# A minibinder against BTB/POZ and MATH domain-containing protein 2

The target was BTB/POZ and MATH domain-containing protein 2 from Rhynchospora pubera.

Target sequence, possibly a single domain of the protein: MTSSSVTASAVDRNHIVVKGEKFRAHRCVLAAKSTVFNAELLGCMREKWTETITVDDIEAPVFKSMLYFIYSDTLPDFEQSSNNDGENKDLIFMAQHLLVAADRYDLERLKLMCEDLLYKNLDVCTVASTFVLAEQYSCKQLKAQCVRFTSSHEVLKMVAETDAFHIIMKNSPSMLKDI

Starting binder sequence: DDLLEYLKIIIKIAKAFSELDPELKKKLSKKISKLKKLIKIFESGKATEEDYEKLEDVVEDIVEIILDYMVKKAKQ

In silico complex, binder last:
């Protein structure tokens, strides 16, 4: 009986506040899919888990996609504004952020789905940031693919023309001045 | 020829990055030297299959060094 409030709270829907936006989810579903949510929802004092859970370490759109996965085991469609194959930046940025969130909340299958999505959608403008994530989150196959993608003749020509490369070249003289 | 143009592009990129950081310059200088030697072999028309394998390895090493540098900067 003394733990009945924890058990009752575990089956009740909770308000989850993510960067000021409200979501509703079942505590037991979150805890069943994520060992991190399991530890956070069951490892705290009862007063802390009354009705509202705050998530401040990811953005609300990313949390929405993560929540969608938790309930459906699938990814939502990210291609809402792309009219161009070469400009799937929204897809790439969402997959990058979702990969980070999946790692943080121990959603291994979601992390692998994000790795695969990034693997299939490498782009000159984003390959460096994808490589950073692959290194940081131990995505060996994605890391190797970033190197292979960047090593091709056409991609190297495009890298030399990108805003990222021009920014590096622009900042080099000022960095050399400071040194 | 397409191969020589490719090699000149990767050297240009590697040199640009080597000017950003002394540690990066140290890592890339050895690889740039290897590329310059391979360019001479390829210009001579005497490149072997082993030389093509060395080329692929050196180019990927350079690309990985550059990408690793970007990881390092993102963490700082």
């Amino acid at each position: 009986m003394t733990s009945s409030s924890v058990t009752a709270s575990a089956v009740d829907r909770n308000h989850i506040v993510v960067k000021g936006e409200k979501f509703r989810a079942h505590r037991c579903v979150l805890a069943a899919k994520s060992t991190v949510f399991n530890a956070e929802l069951l490892g705290c004092m009862r007063e802390k888990w009354t009705e509202t859970i705050t998530v401040d370490d990811i953005e609300a759109p990313v949390f929405k996609s993560m929540l969608y996965f938790i309930y459906s085991d699938t990814l939502p469609d990210f291609e809402q504004s792309s009219n161009n194959d070469g400009e799937n930046k929204d897809l790439i940025f969402m997959a990058q952020h979702l990969l980070v969130a999946a790692d943080r909340y121990d959603l291994e299958r979601l992390k692998l789905m994000c790795e695969d999505l990034l693997y299939k959608n490498l782009d000159v403008c984003t390959v460096a940031s994808t490589f950073v994530l692959a290194e940081q989150y131990s995505c060996k196959q994605l890391k190797a693919q970033c190197v292979r993608f960047t090593s091709s003749h056409e991609v190297l020509k495009m890298v030399a023309e990108t805003d990222a490369f021009h920014i590096i070249m622009k900042n080099s003289p000022s960095m050399l001045k400071d040194i | 020829d397409d191969l020589l143009e490719y090699l000149k592009i990767i050297i240009k990129i590697a040199k640009a990055f080597s000017e950003l950081d002394p540690e990066l310059k140290k890592k890339l200088s050895k690889k740039i030297s290897k590329l310059k030697k391979l360019i001479k072999i390829f210009e001579s028309g005497k490149a072997t299959e082993e030389d093509y394998e060395k080329l692929e390895d050196v180019v990927e090493d350079i690309v990985e060094i550059i990408l690793d540098y970007m990881v390092k900067k993102a963490k700082q």

All structures and binding outcomes described here were predicted by computer, and none was measured in an experiment.

## Along helix 1 of the binder

The first mutant carried L20F, in helix 1, and was expected to be a weaker binder than the starting design, which remained the parent sequence. L20 had only grazed target residues I168, S172 and M175. A larger hydrophobic side chain can sometimes turn such a loose approach into close packing, but with phenylalanine the binder could not be placed reliably on the target. The rigid ring may have needed room that this edge of the interface did not offer.

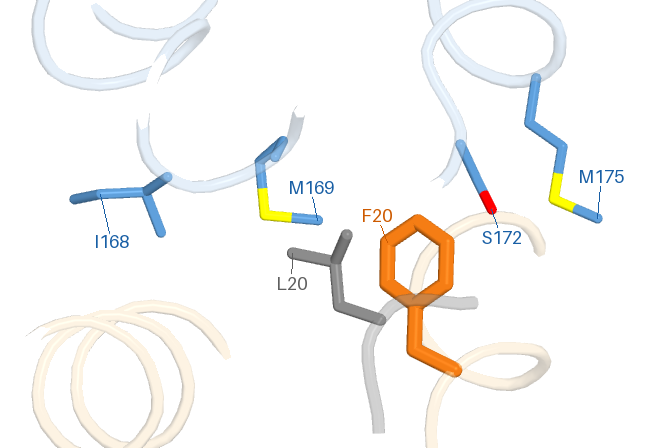
L20F, with the old side chain in gray, the new one in orange, and target residues I168, M169, S172 and M175 in blue. Throughout, dashed lines are the polar contacts of just the one model drawn; the text follows the consensus of the predictions, so the two can differ.

F17M, a turn earlier in the same helix, also gave a weaker predicted binder and was dropped. In the parent sequence F17 rested against target F165, whereas the mutant had no dependable bound structure. Methionine is hydrophobic too, but its flexible chain was probably a poor replacement for a flat ring beside an aromatic partner.

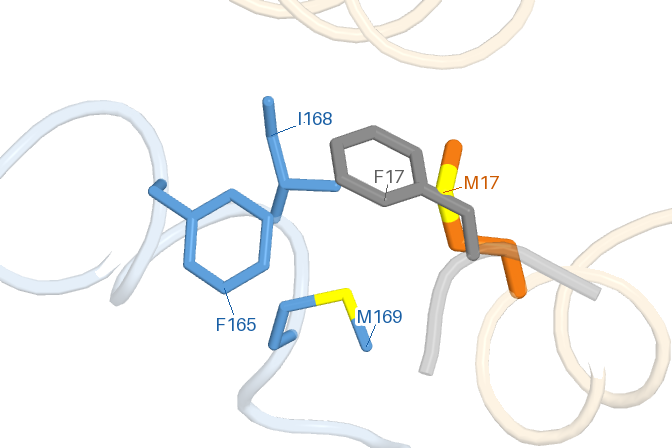
F17M beside target residues F165, I168 and M169.

With E5I, near the start of helix 1, the design was expected to be a far weaker binder. E5 had made only glancing contact with target H153 and K157, and the position of the mutant on the target was uncertain. So light a contact did not explain so large a loss. Glutamate may have suited the nearby positive charge, or β-branched isoleucine may have been less favorable for the helix. E5 was retained.

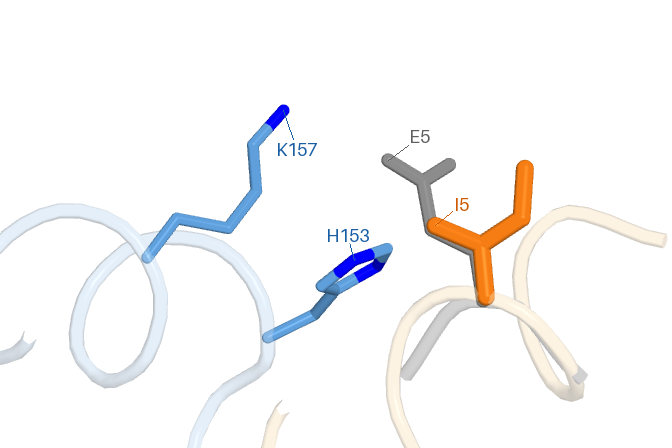
E5I, overlaid on the parent's pose, with target residues H153 and K157.

The substitution I13V, in the middle of helix 1, was predicted to make a weaker binder and was not kept. I13 had been seated against target L156 and A160, a nonpolar patch on a target helix. Valine preserves the branching of isoleucine but is shorter by one carbon. No reliable complex emerged to show its contacts, though a plausible reading is that it left the patch incompletely covered.

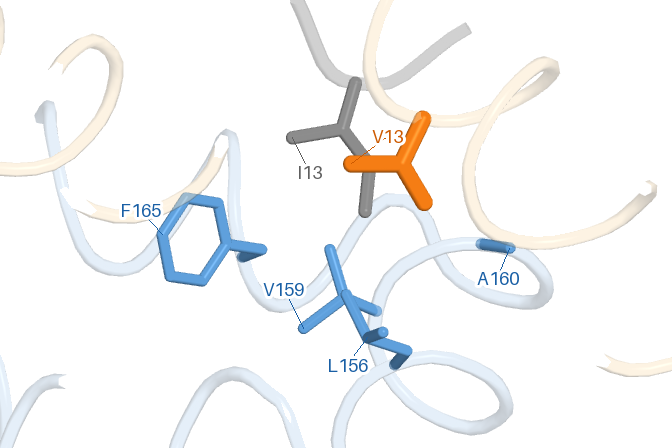
I13V among target residues L156, V159, A160 and F165.

## Helix 3 opposite target V147

The double mutant V59L/E60R altered neighboring residues of helix 3 and was expected to be a much weaker binder, so the parent sequence stood. V59 had brushed target S151, and E60 had lain against target V147. The mutant, which could not be confidently positioned, added bulk at both sites and reversed the charge at position 60. Crowding or repulsion from nearby target R148 could have contributed, but the effects of the two substitutions could not be separated.

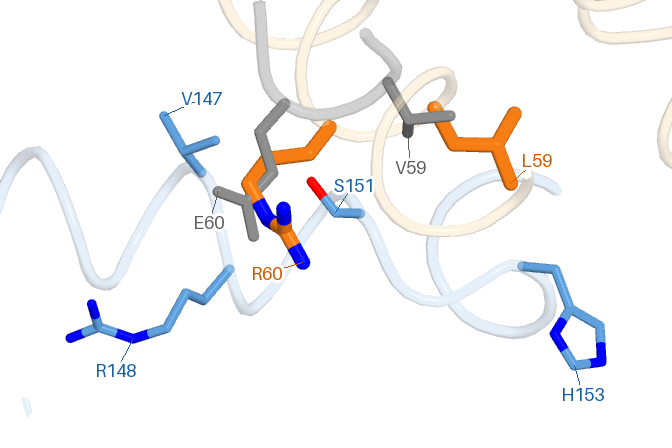
V59L/E60R facing target residues V147, R148, S151 and H153.

## The middle of helix 1

Combining two earlier substitutions as I13V/F17M produced what was expected to be a far weaker binder, and the pair was discarded. In the parent sequence, I13 and F17 formed a hydrophobic ridge over target L156, A160 and F165. The mutant had no well-defined binding mode. Its loss exceeded that of either substitution alone, which suggested that these successive helical turns each contributed to holding helix 1 in place.

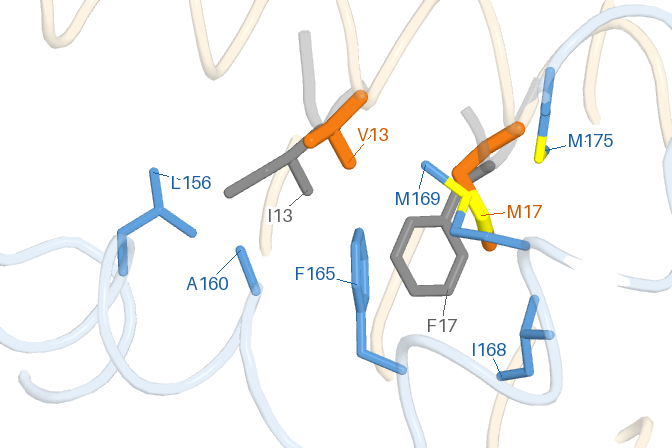
I13V/F17M with target residues L156, A160, F165, I168, M169 and M175.

I10Y/F17V was predicted to be a weaker binder than the parent sequence and was also set aside. It placed a large ring with a polar tip where I10 had met target L156, and a short side chain where F17 had met target F165. The new contacts could not be established. Harm from removing the ring at position 17 would agree with F17M, but the share due to tyrosine at position 10 remained unknown.

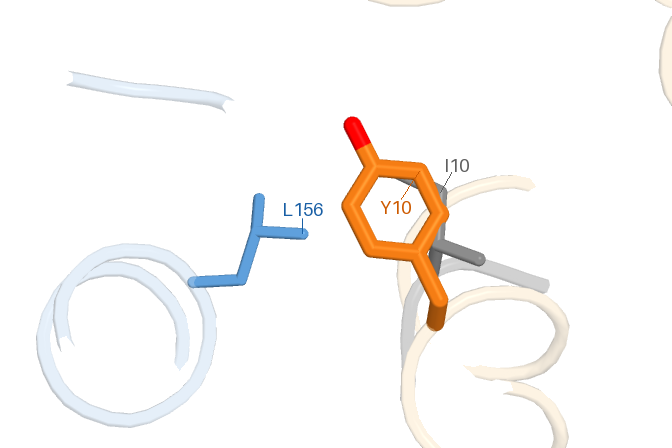
I10Y, overlaid on the parent's pose, next to target L156.

The mutant I13L exchanged isoleucine for its isomer, and a weaker binder was again predicted. The contacts of I13 with target L156 and A160 gave way to an uncertain arrangement of the two proteins. Because leucine matches isoleucine in size and valine matches it in branching, the two results together implied that this site favored both the length and the shape of isoleucine, which stayed.

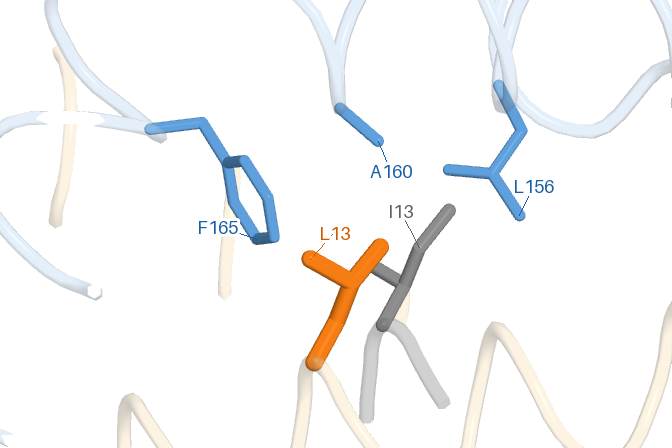
I13L against target residues L156, A160 and F165.

## Helix 2 and the flanks of the interface

K31Y, in helix 2, was expected to be a stronger binder and became the new parent sequence. Neither the lysine nor the tyrosine made lasting contact with the target, so the interface offered no direct explanation. The ring may have improved packing within the binder and thereby steadied the helices that did the binding.

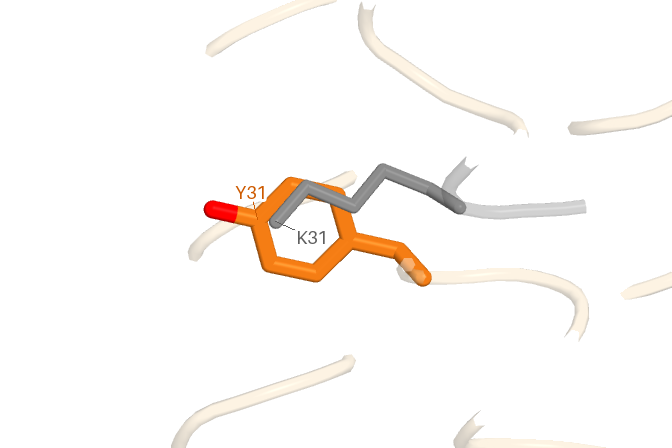
K31Y, with no target residue near enough to be drawn.

On this background, F17Y in helix 1 gave a weaker predicted binder and was not carried forward. The tyrosine lay against target F165 just as the phenylalanine had, so the aromatic pairing survived. The added hydroxyl may have been costly to accommodate in largely nonpolar surroundings. Taken with the methionine and valine mutants, this pointed to a preference for a plain phenyl ring at position 17.

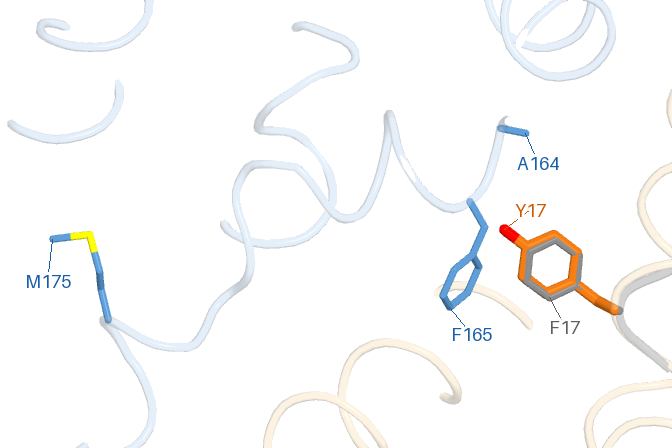
F17Y near target residues A164, F165 and M175.

A16K/D68E changed helices 1 and 3 together, and the result was expected to be a stronger binder. A16 had touched target M169 in the starting design but had no consistent partner in the current parent sequence. K16 formed a hydrogen bond to the backbone of target A160, a reach well beyond that of alanine. At position 68, glutamate leaned on target F131 as aspartate had, and elsewhere binder K75 came into contact with target L176.

The new hydrogen bond may have helped, as may the longer side chain and greater helical preference of glutamate. Neither substitution was tested alone, and both entered the parent sequence.

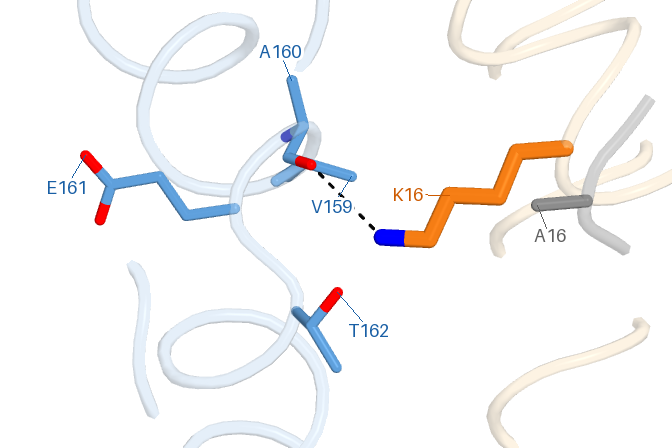
A16K alongside target residues V159, A160, E161 and T162.

## Around target S151 and F131

A far weaker binder was predicted for E5A/Y6V, at the start of helix 1. Y6 had made a hydrogen bond to the backbone of target S151 while its ring nestled against target H153 and L156, and E5 had skimmed target H153 and K157. No trustworthy complex was obtained for the mutant. Valine can supply neither the hydroxyl nor the broad face of tyrosine, which made Y6V a likely cause. Position 5 had already proved sensitive, however, so E5A might have shared the blame. Both original residues were kept.

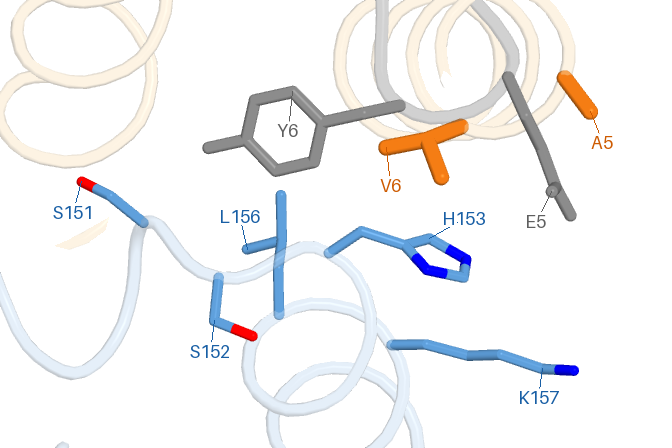
E5A/Y6V with target residues S151, S152, H153, L156 and K157.

V63D, in helix 3, was likewise expected to be a much weaker binder and was rejected. V63 had fitted against target V147, T150 and S151, but the aspartate mutant found no settled place on the target. Although threonine and serine carry hydroxyls, this surface appeared to call for nonpolar packing. A carboxylate pressed into it would have to shed water, with no positive charge among those partners to compensate.

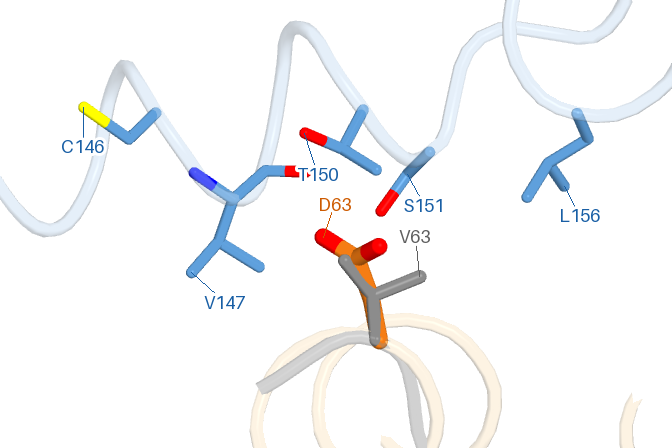
V63D, overlaid on the parent's pose, with target residues C146, V147, T150, S151 and L156.

Farther along helix 3, L67H/M70L yielded a far weaker predicted binder, and the parent sequence was unchanged. L67 had been lodged among target A128, F131 and T150, while M70 had reached target F165 and I168. The mutant's contacts were too uncertain to describe. Histidine brought polarity to a mostly hydrophobic site and leucine shortened the reach of position 70, and either could have disturbed the fit.

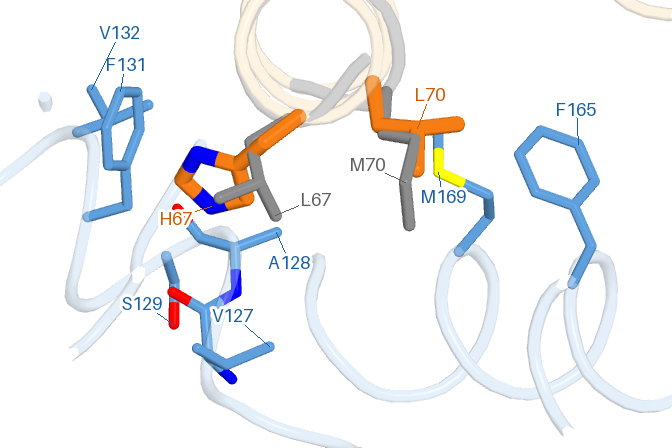
L67H/M70L, overlaid on the parent's pose, with target residues including A128, F131, V132, F165 and M169.

The single substitution L67V was enough for the design to be predicted a far weaker binder, and it too was dropped. Where leucine had engaged target A128, F131 and T150, valine left no convincing bound arrangement. Since valine is also nonpolar, hydrophobicity alone seemed insufficient. The site probably needed the reach of leucine, whose stronger preference for helices may also have mattered.

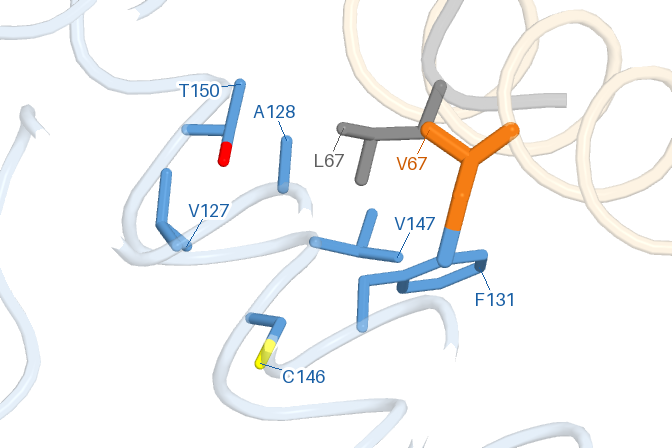
L67V among target residues V127, A128, F131, C146, V147 and T150.

## Helix 2 and the outer turns of helices 1 and 3

I39L, in helix 2, was expected to be a stronger binder and was adopted into the parent sequence. Position 39 had no persistent contact with the target before or after the change. Elsewhere, binder E5 settled against target H153, and binder K73 against target F165. Leucine may have adjusted the packing of the binder's own helices, so any benefit at the interface was presumably indirect.

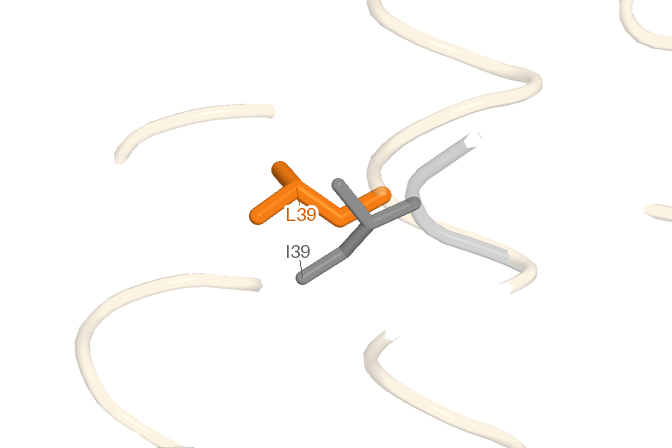
I39L, with no target residue close enough to appear.

The mutant I10A/E43K, spanning helices 1 and 2, was expected to be about as strong a binder as the parent sequence, and it was not taken forward. The contact of I10 with target L156 dwindled to a light touch with alanine, while position 43 lacked a steady target partner with either charge. Binder V59 meanwhile came to rest on target S151. The bulk of I10 appeared dispensable, although compensation by E43K could not be excluded.

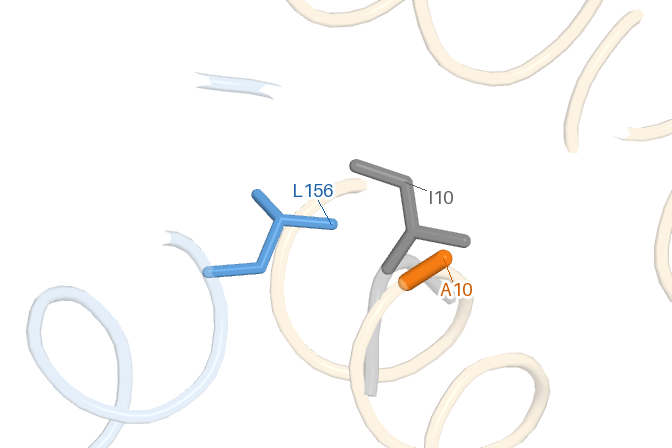
I10A opposite target L156.

With I9D/V71A, in helices 1 and 3, the design was expected to be a stronger binder, and both substitutions were kept. I9 had lain against target L156 and K157, whereas D9 contacted target H153 and formed a hydrogen bond with it. A71 retained the partners of V71, target A128 and V132, with less bulk.

The surrounding interface shifted as well. Binder L67 gained contact with target V127, and binder M70 exchanged target I168 for V159. Binder I13 lost its contact with target V159, and binder E64 lost its salt bridge with target K143. Aspartate may have suited the polar histidine, and alanine may have let helix 3 sit more snugly, but neither could be credited separately.

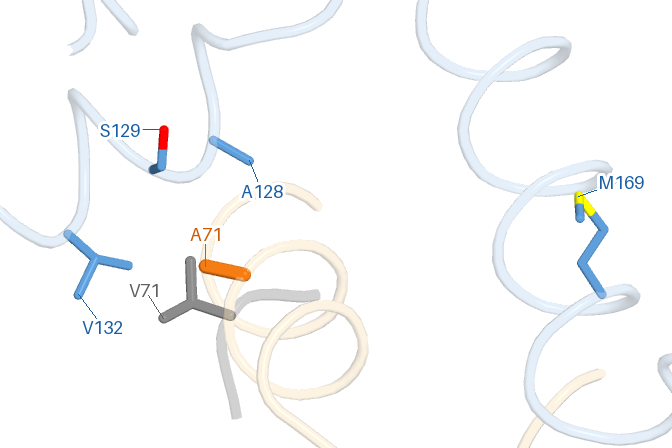
V71A beside target residues A128, S129, V132 and M169.

## The assembled interface

The best design overall carried I9D/A16K/K31Y/I39L/D68E/V71A. It was expected to be a far stronger binder than the starting design, and its interface was modelled with confidence.

Final binder sequence: DDLLEYLKDIIKIAKKFSELDPELKKKLSKYISKLKKLLKIFESGKATEEDYEKLEDVVEDIVEIILEYMAKKAKQ

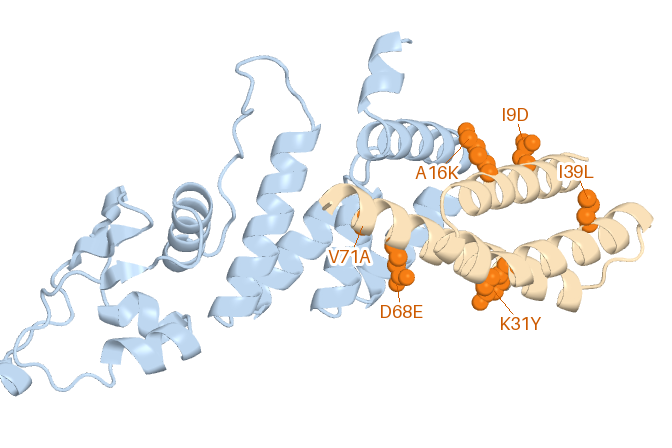
The whole final complex, with the target in pale blue, the binder in pale orange and the side chains that differ from the start as orange spheres.

The predictions favored a binder that laid closely fitted nonpolar side chains from helices 1 and 3 across the target's helices. On helix 3, this meant a compact valine at position 63 against target V147, T150 and S151, and a leucine at position 67 among target V127, A128, F131 and T150. Binder M70 and A71 extended the surface over target A128, V132 and V159, while E60, E64 and E68 bordered it along target V147 and F131. On helix 1, isoleucine was preferred at position 13, facing target L156 and A160. Phenylalanine fared best of the residues tried at position 17, although it was not among the steady contacts of the final model.

Polar groups were favored at the start of helix 1, where binder Y6 hydrogen-bonded to the backbone of target S151, and binder E5 and D9 met target H153. Tyrosine at position 31 and leucine at position 39 helped from outside the interface. The case for individual polar contacts was less secure: D9 and K16 each arrived with another substitution, the K16 hydrogen bond did not feature in the final interface, and binder E68 ended up near the like charge of target E135.

The predictions argued most strongly against a negative charge at binder position 63, a shorter side chain at 67 and isoleucine at 5, along with the pairs E5A/Y6V, V59L/E60R, I13V/F17M and L67H/M70L. They also disfavored phenylalanine at position 20 and even conservative exchanges at 13 and 17. On this target's hydrophobic surface, the favored side chains appeared to be those that matched it in length and shape as well as in chemistry.